Designing a minibinder against a periplasmic heavy metal sensor from Bacteroidales

Target sequence: MKLQKMILSLIMAMVIAIPGYAQEKQNIDRKEWFKELRQYKHSFLAKELELTKEQEAKFFPIYDEMDDALWKVNRETRGLERKIAKADGKVSDLEYEKAAEAMFETKSKEGAIEKQYFAKLKSVLTPKQLFQLKRAERKFTDKLMKEHSKARAAKK

Starting binder: MTREEYLAKATDELEKKLKKIKKLEKNAIFRLDVGDLEFAAKVEPDGDVYKVYLYDGYNIYFFKLEV

Modelled complex:
Amino acid sequence: MKLQKMILSLIMAMVIAIPGYAQEKQNIDRKEWFKELRQYKHSFLAKELELTKEQEAKFFPIYDEMDDALWKVNRETRGLERKIAKADGKVSDLEYEKAAEAMFETKSKEGAIEKQYFAKLKSVLTPKQLFQLKRAERKFTDKLMKEHSKARAAKK
Amino acid sequence: MTREEYLAKATDELEKKLKKIKKLEKNAIFRLDVGDLEFAAKVEPDGDVYKVYLYDGYNIYFFKLEV
């Protein structure tokens, strides 16, 4: 896999002088890179939830769709939070109230999305796996944070 | 803009910053502005590559980057 990527990079270098080719090639590499990012998380969740191969094939398309929908809702809240932080205290009481309402509404939207996808996941996962999904996601985040702390501690 | 596009642009911006640094020898945190979002990246040198922990405000992503 890594050697094949290096060979593809050499081919891309040969076409870099053609801007359209270089831009298209970079887009392809980024698309493949994003798939590998998702596969990293998929491999962790599959192991943590003890998914069968059949479950993997059915679960992850549904899971990724739900995750993208949740990301989209949270993106709006993050943009609003940043806008208010940039205002540096020049925010009216009404603006604060509307922002707070949007944040609470985001939590409600997240719950509705998860509830909608829960119905789809019931046809794929066992009840135990369904119950453990949130914990498995939290473990994934903790794994990355632990590797971060472990690397820092090892340097000391 | 999609999540994939945000992440790709954040990674491109990080690569630009790392190329300006001849060689990053210590762990460092970079802030990356992409559209209406701010990302944070912790970068750890690891031989000939960098370990990257990218945070988009909602998720954390891990990958290795050759620069």
């Amino acid at each position: 896999m890594k050697l094949q990527k290096m060979i593809l990079s050499l081919i891309m270098a040969m076409v870099i002088a053609i801007p359209g080719y270089a831009q298209e090639k970079q887009n392809i590499d980024r698309k493949e890179w994003f798939k590998e990012l998702r596969q990293y998380k998929h491999s962790f969740l599959a192991k943590e939830l003890e998914l069968t191969k059949e479950q993997e094939a059915k679960f992850f398309p549904i899971y990724d769709e739900m995750d993208d929908a949740l990301w989209k809702v949270n993106r709006e809240t993050r943009g609003l939070e940043r806008k208010i932080a940039k205002a540096d205290g020049k925010v009216s009481d009404l603006e604060y109230e509307k922002a707070a309402e949007a944040m609470f509404e985001t939590k409600s939207k997240e719950g509705a999305i998860e509830k909608q996808y829960f119905a789809k996941l019931k046809s794929v996962l066992t009840p135990k796996q369904l119950f453990q999904l949130k914990r498995a996601e939290r473990k994934f985040t903790d794994k990355l944070m632990k590797e971060h702390s472990k690397a820092r501690a090892a340097k000391k | 803009m999609t999540r994939e596009e945000y992440l790709a642009k954040a990674t491109d911006e990080l690569e630009k910053k790392l190329k300006k640094i001849k060689k990053l020898e210590k762990n460092a945190i970079f802030r990356l502005d992409v559209g209406d979002l701010e990302f944070a990246a912790k970068v750890e040198p690891d031989g000939d590559v960098y370990k990257v922990y990218l945070y988009d405000g909602y998720n954390i992503y891990f990958f290795k980057l050759e620069v």

All structures and effects described here are computational predictions, judged at the binding interface, and none has been measured.

1. What happens when L7R and L37V are made together in the starting binder? Its Leu7, in the first helix, rests against the target's Trp33 and Phe34, and its Leu37, in the second strand, lies along the target's Arg75 and Arg78. Prediction: The effect is negative, and the starting design remains the current lead. The mutant cannot be placed on the target with confidence. A charge on an aromatic patch may be costly, as may the shorter reach of valine, but the two cannot be separated.

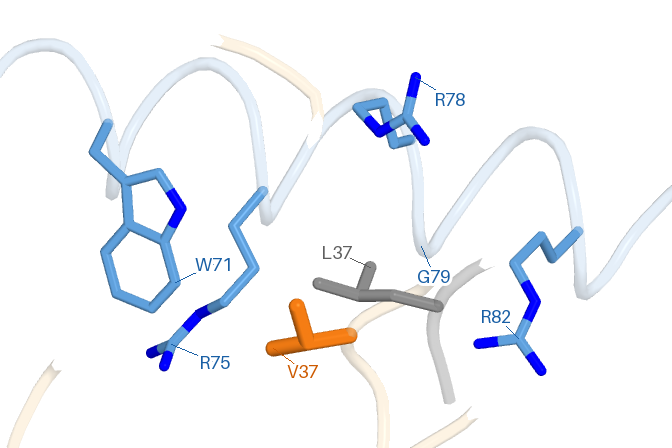
L37V near the target's Trp71, Arg75, Arg78, Gly79 and Arg82, with the old side chain gray, the new one orange and target residues blue. In every panel, a dashed line is a polar contact in that particular model; the description keeps to bonds found in a majority of the models.

2. How does the binder respond to Y58R? Tyr58 sits in a loop and leans on the target's Leu70, Trp71 and Asn74. Prediction: The substitution is advantageous and gives a new lead. Arg58 keeps those contacts and adds a salt bridge to the target's Asp67. Its long side chain probably stands in for the ring while bringing a positive charge to an acidic neighbor.

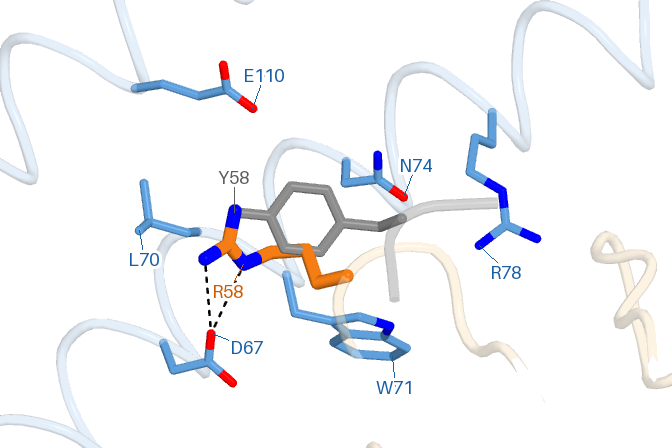
Y58R with the target's Asp67, Leu70, Trp71, Asn74, Arg78 and Glu110.

3. What of the conservative pair F30Y and L65I? The binder's Phe30, in the first strand, has no consistent contact with the target, and its Leu65, in the fourth, only grazes the target's Arg30. Prediction: The pair is tolerated but brings no gain, so the lead is unchanged. Neither new residue engages the target, which probably explains the indifference. Elsewhere, the binder's Arg58 trades contact with the target's Trp71 for a salt bridge to Glu110.

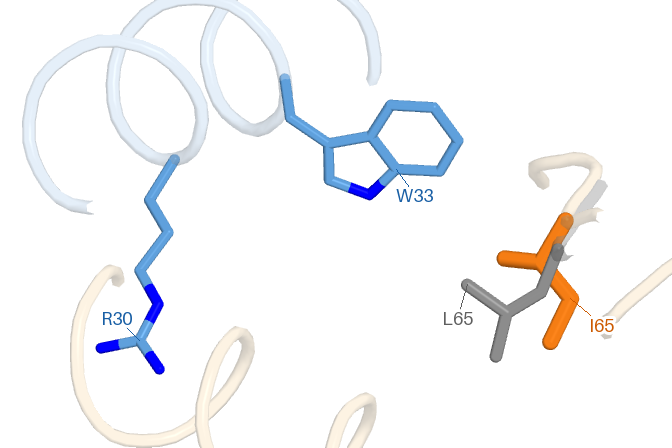
L65I beside the target's Arg30 and Trp33.

4. Does shortening an acidic side chain with E5D matter? Glu5, in the binder's first helix, just brushes the target's Lys31. Prediction: The change is harmless, and the current lead stays. Asp5 forms a salt bridge with Lys31, but the binder's Ile60 and Phe63 lose contact with the target's Leu144 and Leu37, respectively. Gain and loss may cancel.

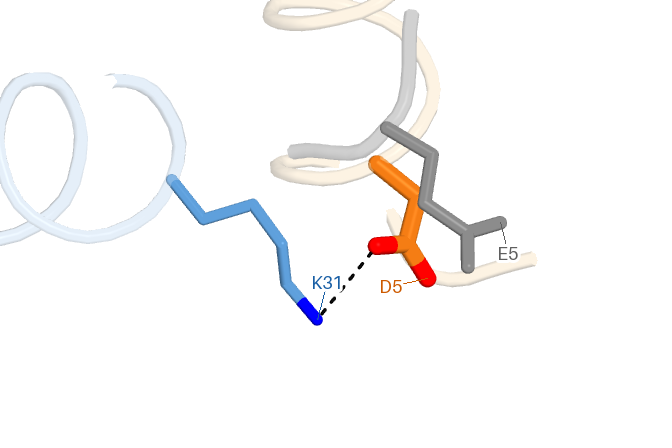
E5D next to the target's Lys31.

5. What follows from combining E4L, L37Y and E44D? The binder's Glu4 forms a salt bridge with the target's Arg38. Its Leu37 lies against Arg75 and Arg78, with a backbone hydrogen bond to Arg82, and its Glu44 skims Ala151. Prediction: The net effect is neutral, and the mutant is set aside. The binder settles into a shifted position, where Leu4 meets the target's Lys31, Phe34 and Lys35, Tyr37 adds a hydrogen bond to Asn74, and Asp44 pairs with Arg152. Losses, including the salt bridge from the binder's Asp36 to Arg75, may offset these gains.

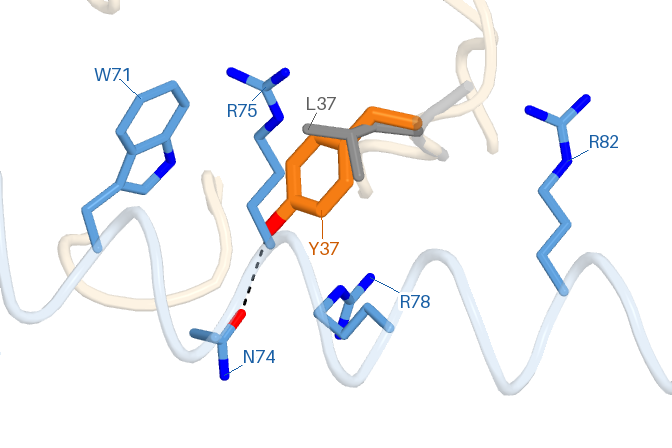
L37Y with the target's Trp71, Asn74, Arg75, Arg78 and Arg82, the old binder superimposed on the new pose.

6. What do R3K and K42Q do together? Arg3, in the binder's first helix, makes salt bridges with the target's Asp67 and Asp68 and rests on Trp71, near the like-charged Arg38. Lys42, in the second strand, touches and hydrogen-bonds to the target's His148. Prediction: This pair destabilizes the complex and is dropped. Lys3 keeps the salt bridges and the ring contact, but Gln42 has no steady partner, and several backbone hydrogen bonds to the target disappear. Lysine may suit Trp71 less well than arginine's flat head does, though either substitution could be responsible.

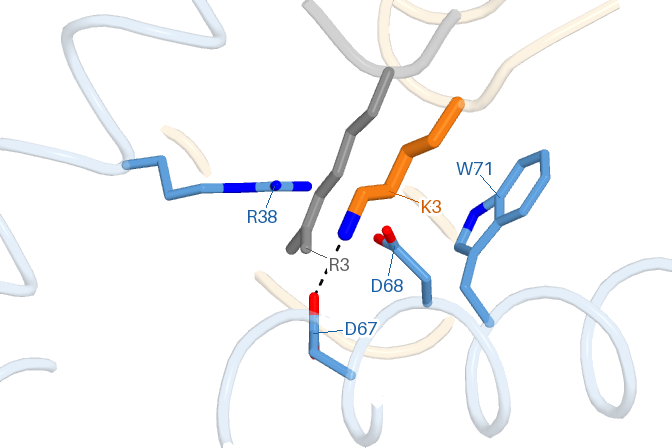
R3K among the target's Arg38, Asp67, Asp68 and Trp71.

7. What does an aromatic ring do at loop position 56, as in D56Y? The binder's Asp56 makes backbone hydrogen bonds with the target's Trp71 and Arg78. Prediction: The substitution is severely damaging and is not kept. No reliable bound arrangement emerges. The ring may crowd a closely fitted loop, and it removes a negative charge from an arginine-rich neighborhood.

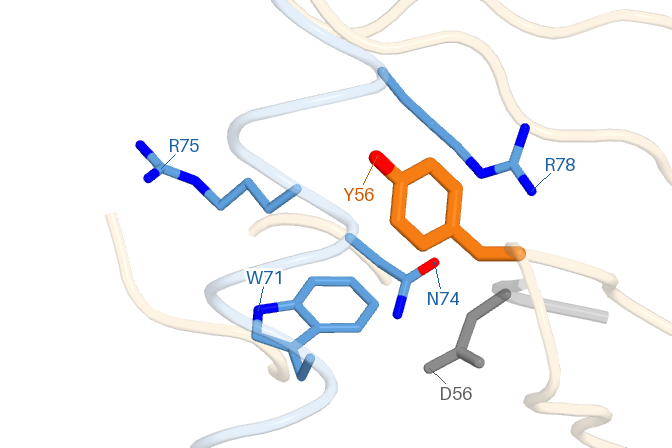
D56Y with the target's Trp71, Asn74, Arg75 and Arg78.

8. How does E5P fare? In the current lead, helical Glu5 still makes only glancing contact with the target's Lys31. Prediction: Proline is harmful here, so Glu5 stays. Pro5 presses against Lys31, while the binder's Ile60 and Phe63 lose their contacts with the target's Leu144 and Leu37. The tolerated Asp5 mutant lost these too, so likelier causes are the missing negative charge or proline's disturbance of the helix.

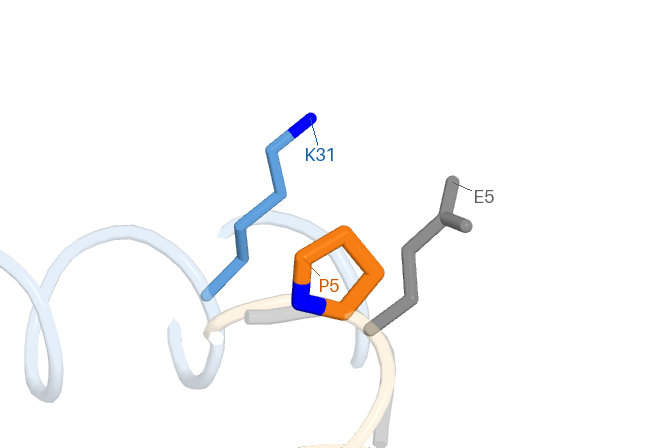
E5P next to the target's Lys31.

9. What comes of pairing K42T with Y53F? The binder's Lys42 hydrogen-bonds to the target's His148, and its Tyr53, in the third strand, scarcely reaches Glu147. Prediction: The effect is positive, and both substitutions enter the lead. Phe53 settles against the target's Met145, His148 and Ser149, while Thr42 has no steady contact in this model. Without its hydroxyl, the ring may fit this helical surface better, although neither substitution is tested alone. Evidently the lysine's bond to His148 is dispensable in this combination.

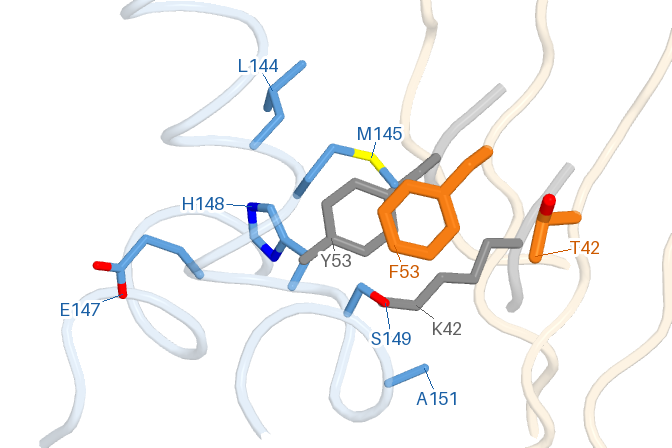
Y53F and K42T with the target's Leu144, Met145, Glu147, His148, Ser149 and Ala151.

10. What if a hydroxyl gives way to a methyl group, in T11V? Thr11, in the binder's first helix, lies against the target's Arg30. Prediction: The effect is negative, and the lead keeps threonine. Val11 retains Arg30 and also reaches Phe34, so the contacts do not explain the decline.

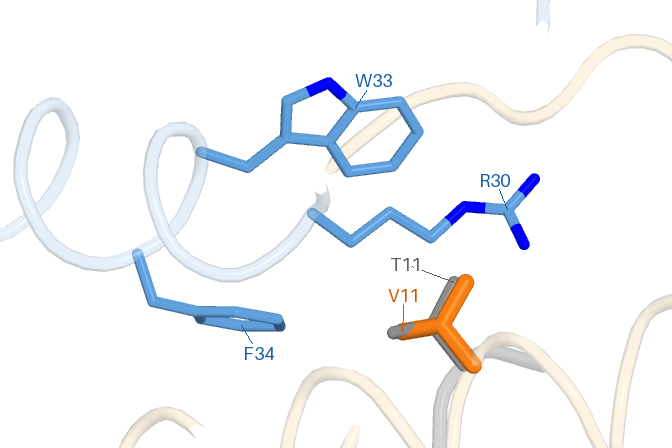
T11V with the target's Arg30, Trp33 and Phe34.

11. How does the loop take G57N? The binder's Gly57 has only a faint contact with the target's Asn74. Prediction: The substitution strongly destabilizes the complex and is discarded. Asn57 does gain a hydrogen bond to Asn74 and a contact with Arg78, so the cause may lie in the loop itself. Glycine permits backbone shapes and close approaches that a side chain can hinder.

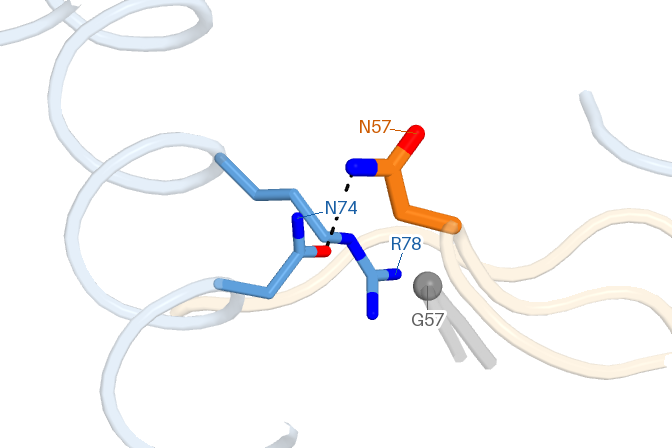
G57N near the target's Asn74 and Arg78.

12. What does N59D do further along that loop? The binder's Asn59 hydrogen-bonds to the target's Lys41. Prediction: The substitution is helpful, and this mutant becomes the lead. The local contacts do not account for it, since Asp59 loses that bond and sits near the target's like-charged Asp67. Elsewhere, the binder's Leu7 and Thr11 gain contact with the target's Trp33, and its Asn27 with Ala154, so the benefit may come from a small adjustment of the overall fit.

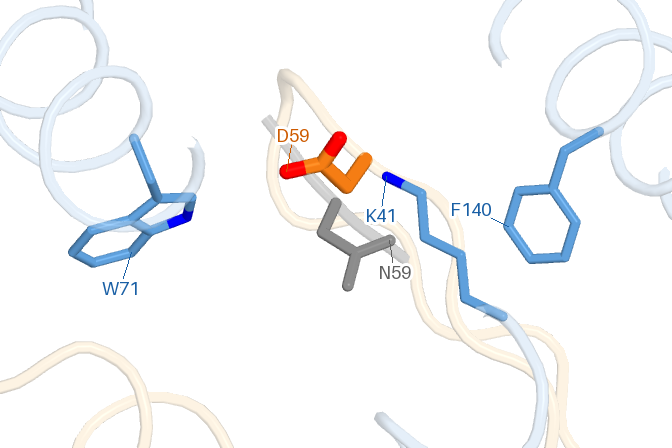
N59D with the target's Lys41, Trp71 and Phe140.

13. What happens when T11V is joined by I29E? The binder's Thr11 now touches the target's Trp33, and its Ile29, in the first strand, rests on Arg152 and Lys155. Prediction: The combination is tolerated, without displacing the current lead. Glu29 forms salt bridges with both basic residues. Val11 touches Arg30 and Trp33, but the binder's Leu7 loses Trp33. A gain from the glutamate might be masking a cost from the valine.

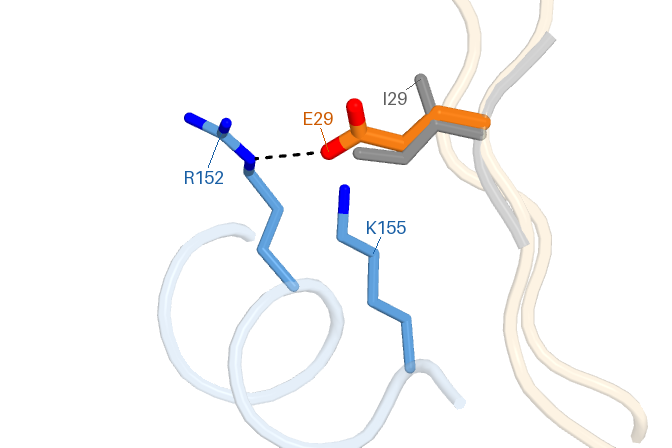
I29E beside the target's Arg152 and Lys155.

14. And T11V together with F62L? The binder's Thr11 lies on the target's Trp33, while its Phe62, in the fourth strand, only grazes the target's Leu37, Tyr40 and Leu144. Prediction: This pair is harmless, but is not carried forward. Val11 keeps Trp33, and Leu62 contacts the target's Met12 and Leu144. A smaller nonpolar residue seems adequate at 62, and valine at 11 brings no evident benefit in any setting tried.

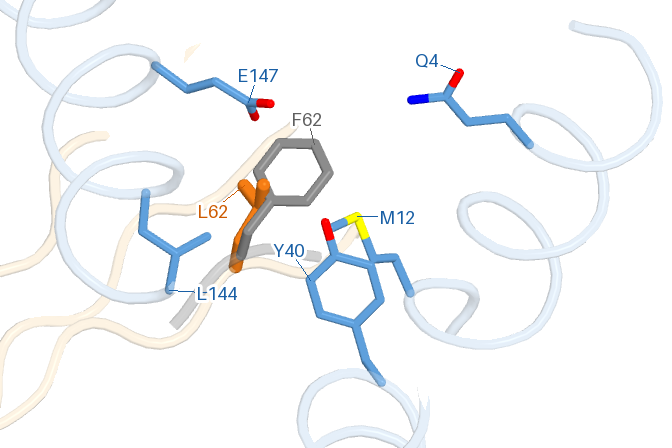
F62L with the target's Gln4, Met12, Tyr40, Leu144 and Glu147.

15. What is the result of I29E with F39M and E66K? The binder's Ile29 rests on the target's Arg152 and Lys155, whereas Phe39, in the second strand, and Glu66, near the chain's end, have no regular target contact. Prediction: The three together stabilize the complex and all pass into the lead. Glu29 again makes salt bridges with Arg152 and Lys155, while Met39 and Lys66 stay off the interface. Charge pairing is a plausible reason, but the glutamate is never tested alone, and the others could act through the binder's fold.

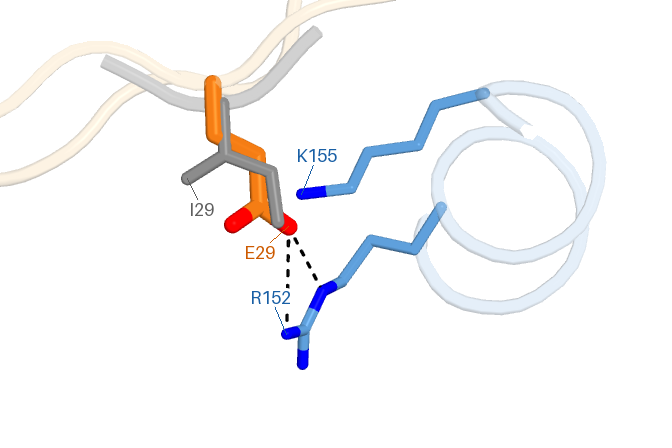
I29E with the target's Arg152 and Lys155.

16. Does the charge reversal E13K make a difference? Glu13, in the binder's first helix, has no lasting contact with the target. Prediction: The effect is neutral, and the current lead stands. Lys13 has no such contact either, so its charge probably matters little to the interface.

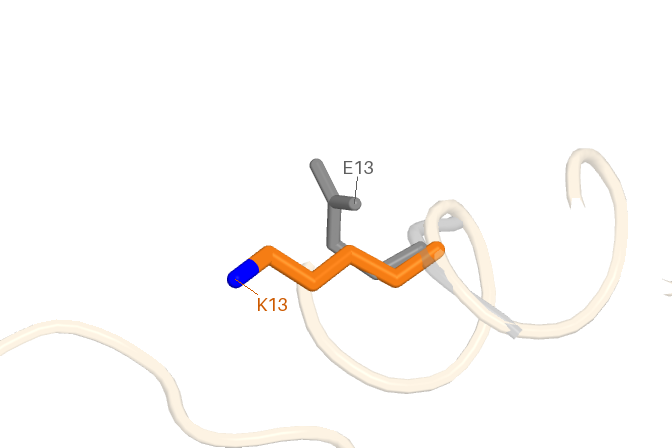
E13K, with no target residue close enough to be drawn.

The best design overall is mutant 15, which carries I29E, F39M, K42T, Y53F, Y58R, N59D and E66K. It is predicted to be far better than the starting binder, with a confidently modelled interface.

Final binder: MTREEYLAKATDELEKKLKKIKKLEKNAEFRLDVGDLEMAATVEPDGDVYKVFLYDGRDIYFFKLKV

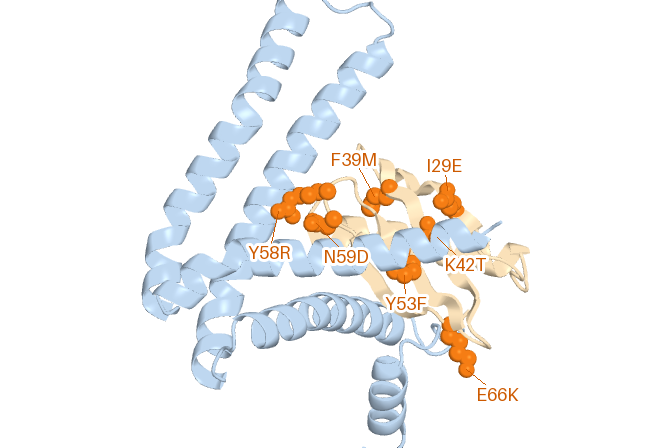
The whole final complex, with the target pale blue, the binder pale orange and the side chains that differ from the start as orange spheres.

What, then, does this target want from a binder? The predictions favor matching its charged patches. In the final model, the binder's Arg3 pairs with the target's Asp67 and Asp68, and Arg58 with Asp67, while both lie against Trp71. Acidic binder residues answer the basic sites: Asp12 and Glu15 at Arg30, Asp33 at Arg82, Asp36 at Arg75, and Glu29 at Arg152 and Lys155. Of these, only Arg58 is shown to help by a single substitution.

The models also favor nonpolar side chains alongside those charges. The binder's Leu7 and Phe63 cover the target's Trp33, its Tyr6 and Leu37 lie on Trp71 and Arg75, and its Phe53 and Ile60 gather around His148, where Thr42 makes a hydrogen bond in the final model. In the loop, the preferred run is Asp56, Gly57, Arg58 and Asp59.

The predictions argue most strongly against tyrosine at binder position 56 and asparagine at 57. They also disfavor proline at 5, valine alone at 11, and the pairs L7R with L37V and R3K with K42Q. Changes away from the interface, at 13, 30 and 65, make little computed difference, and an added contact does not by itself mean a better predicted complex.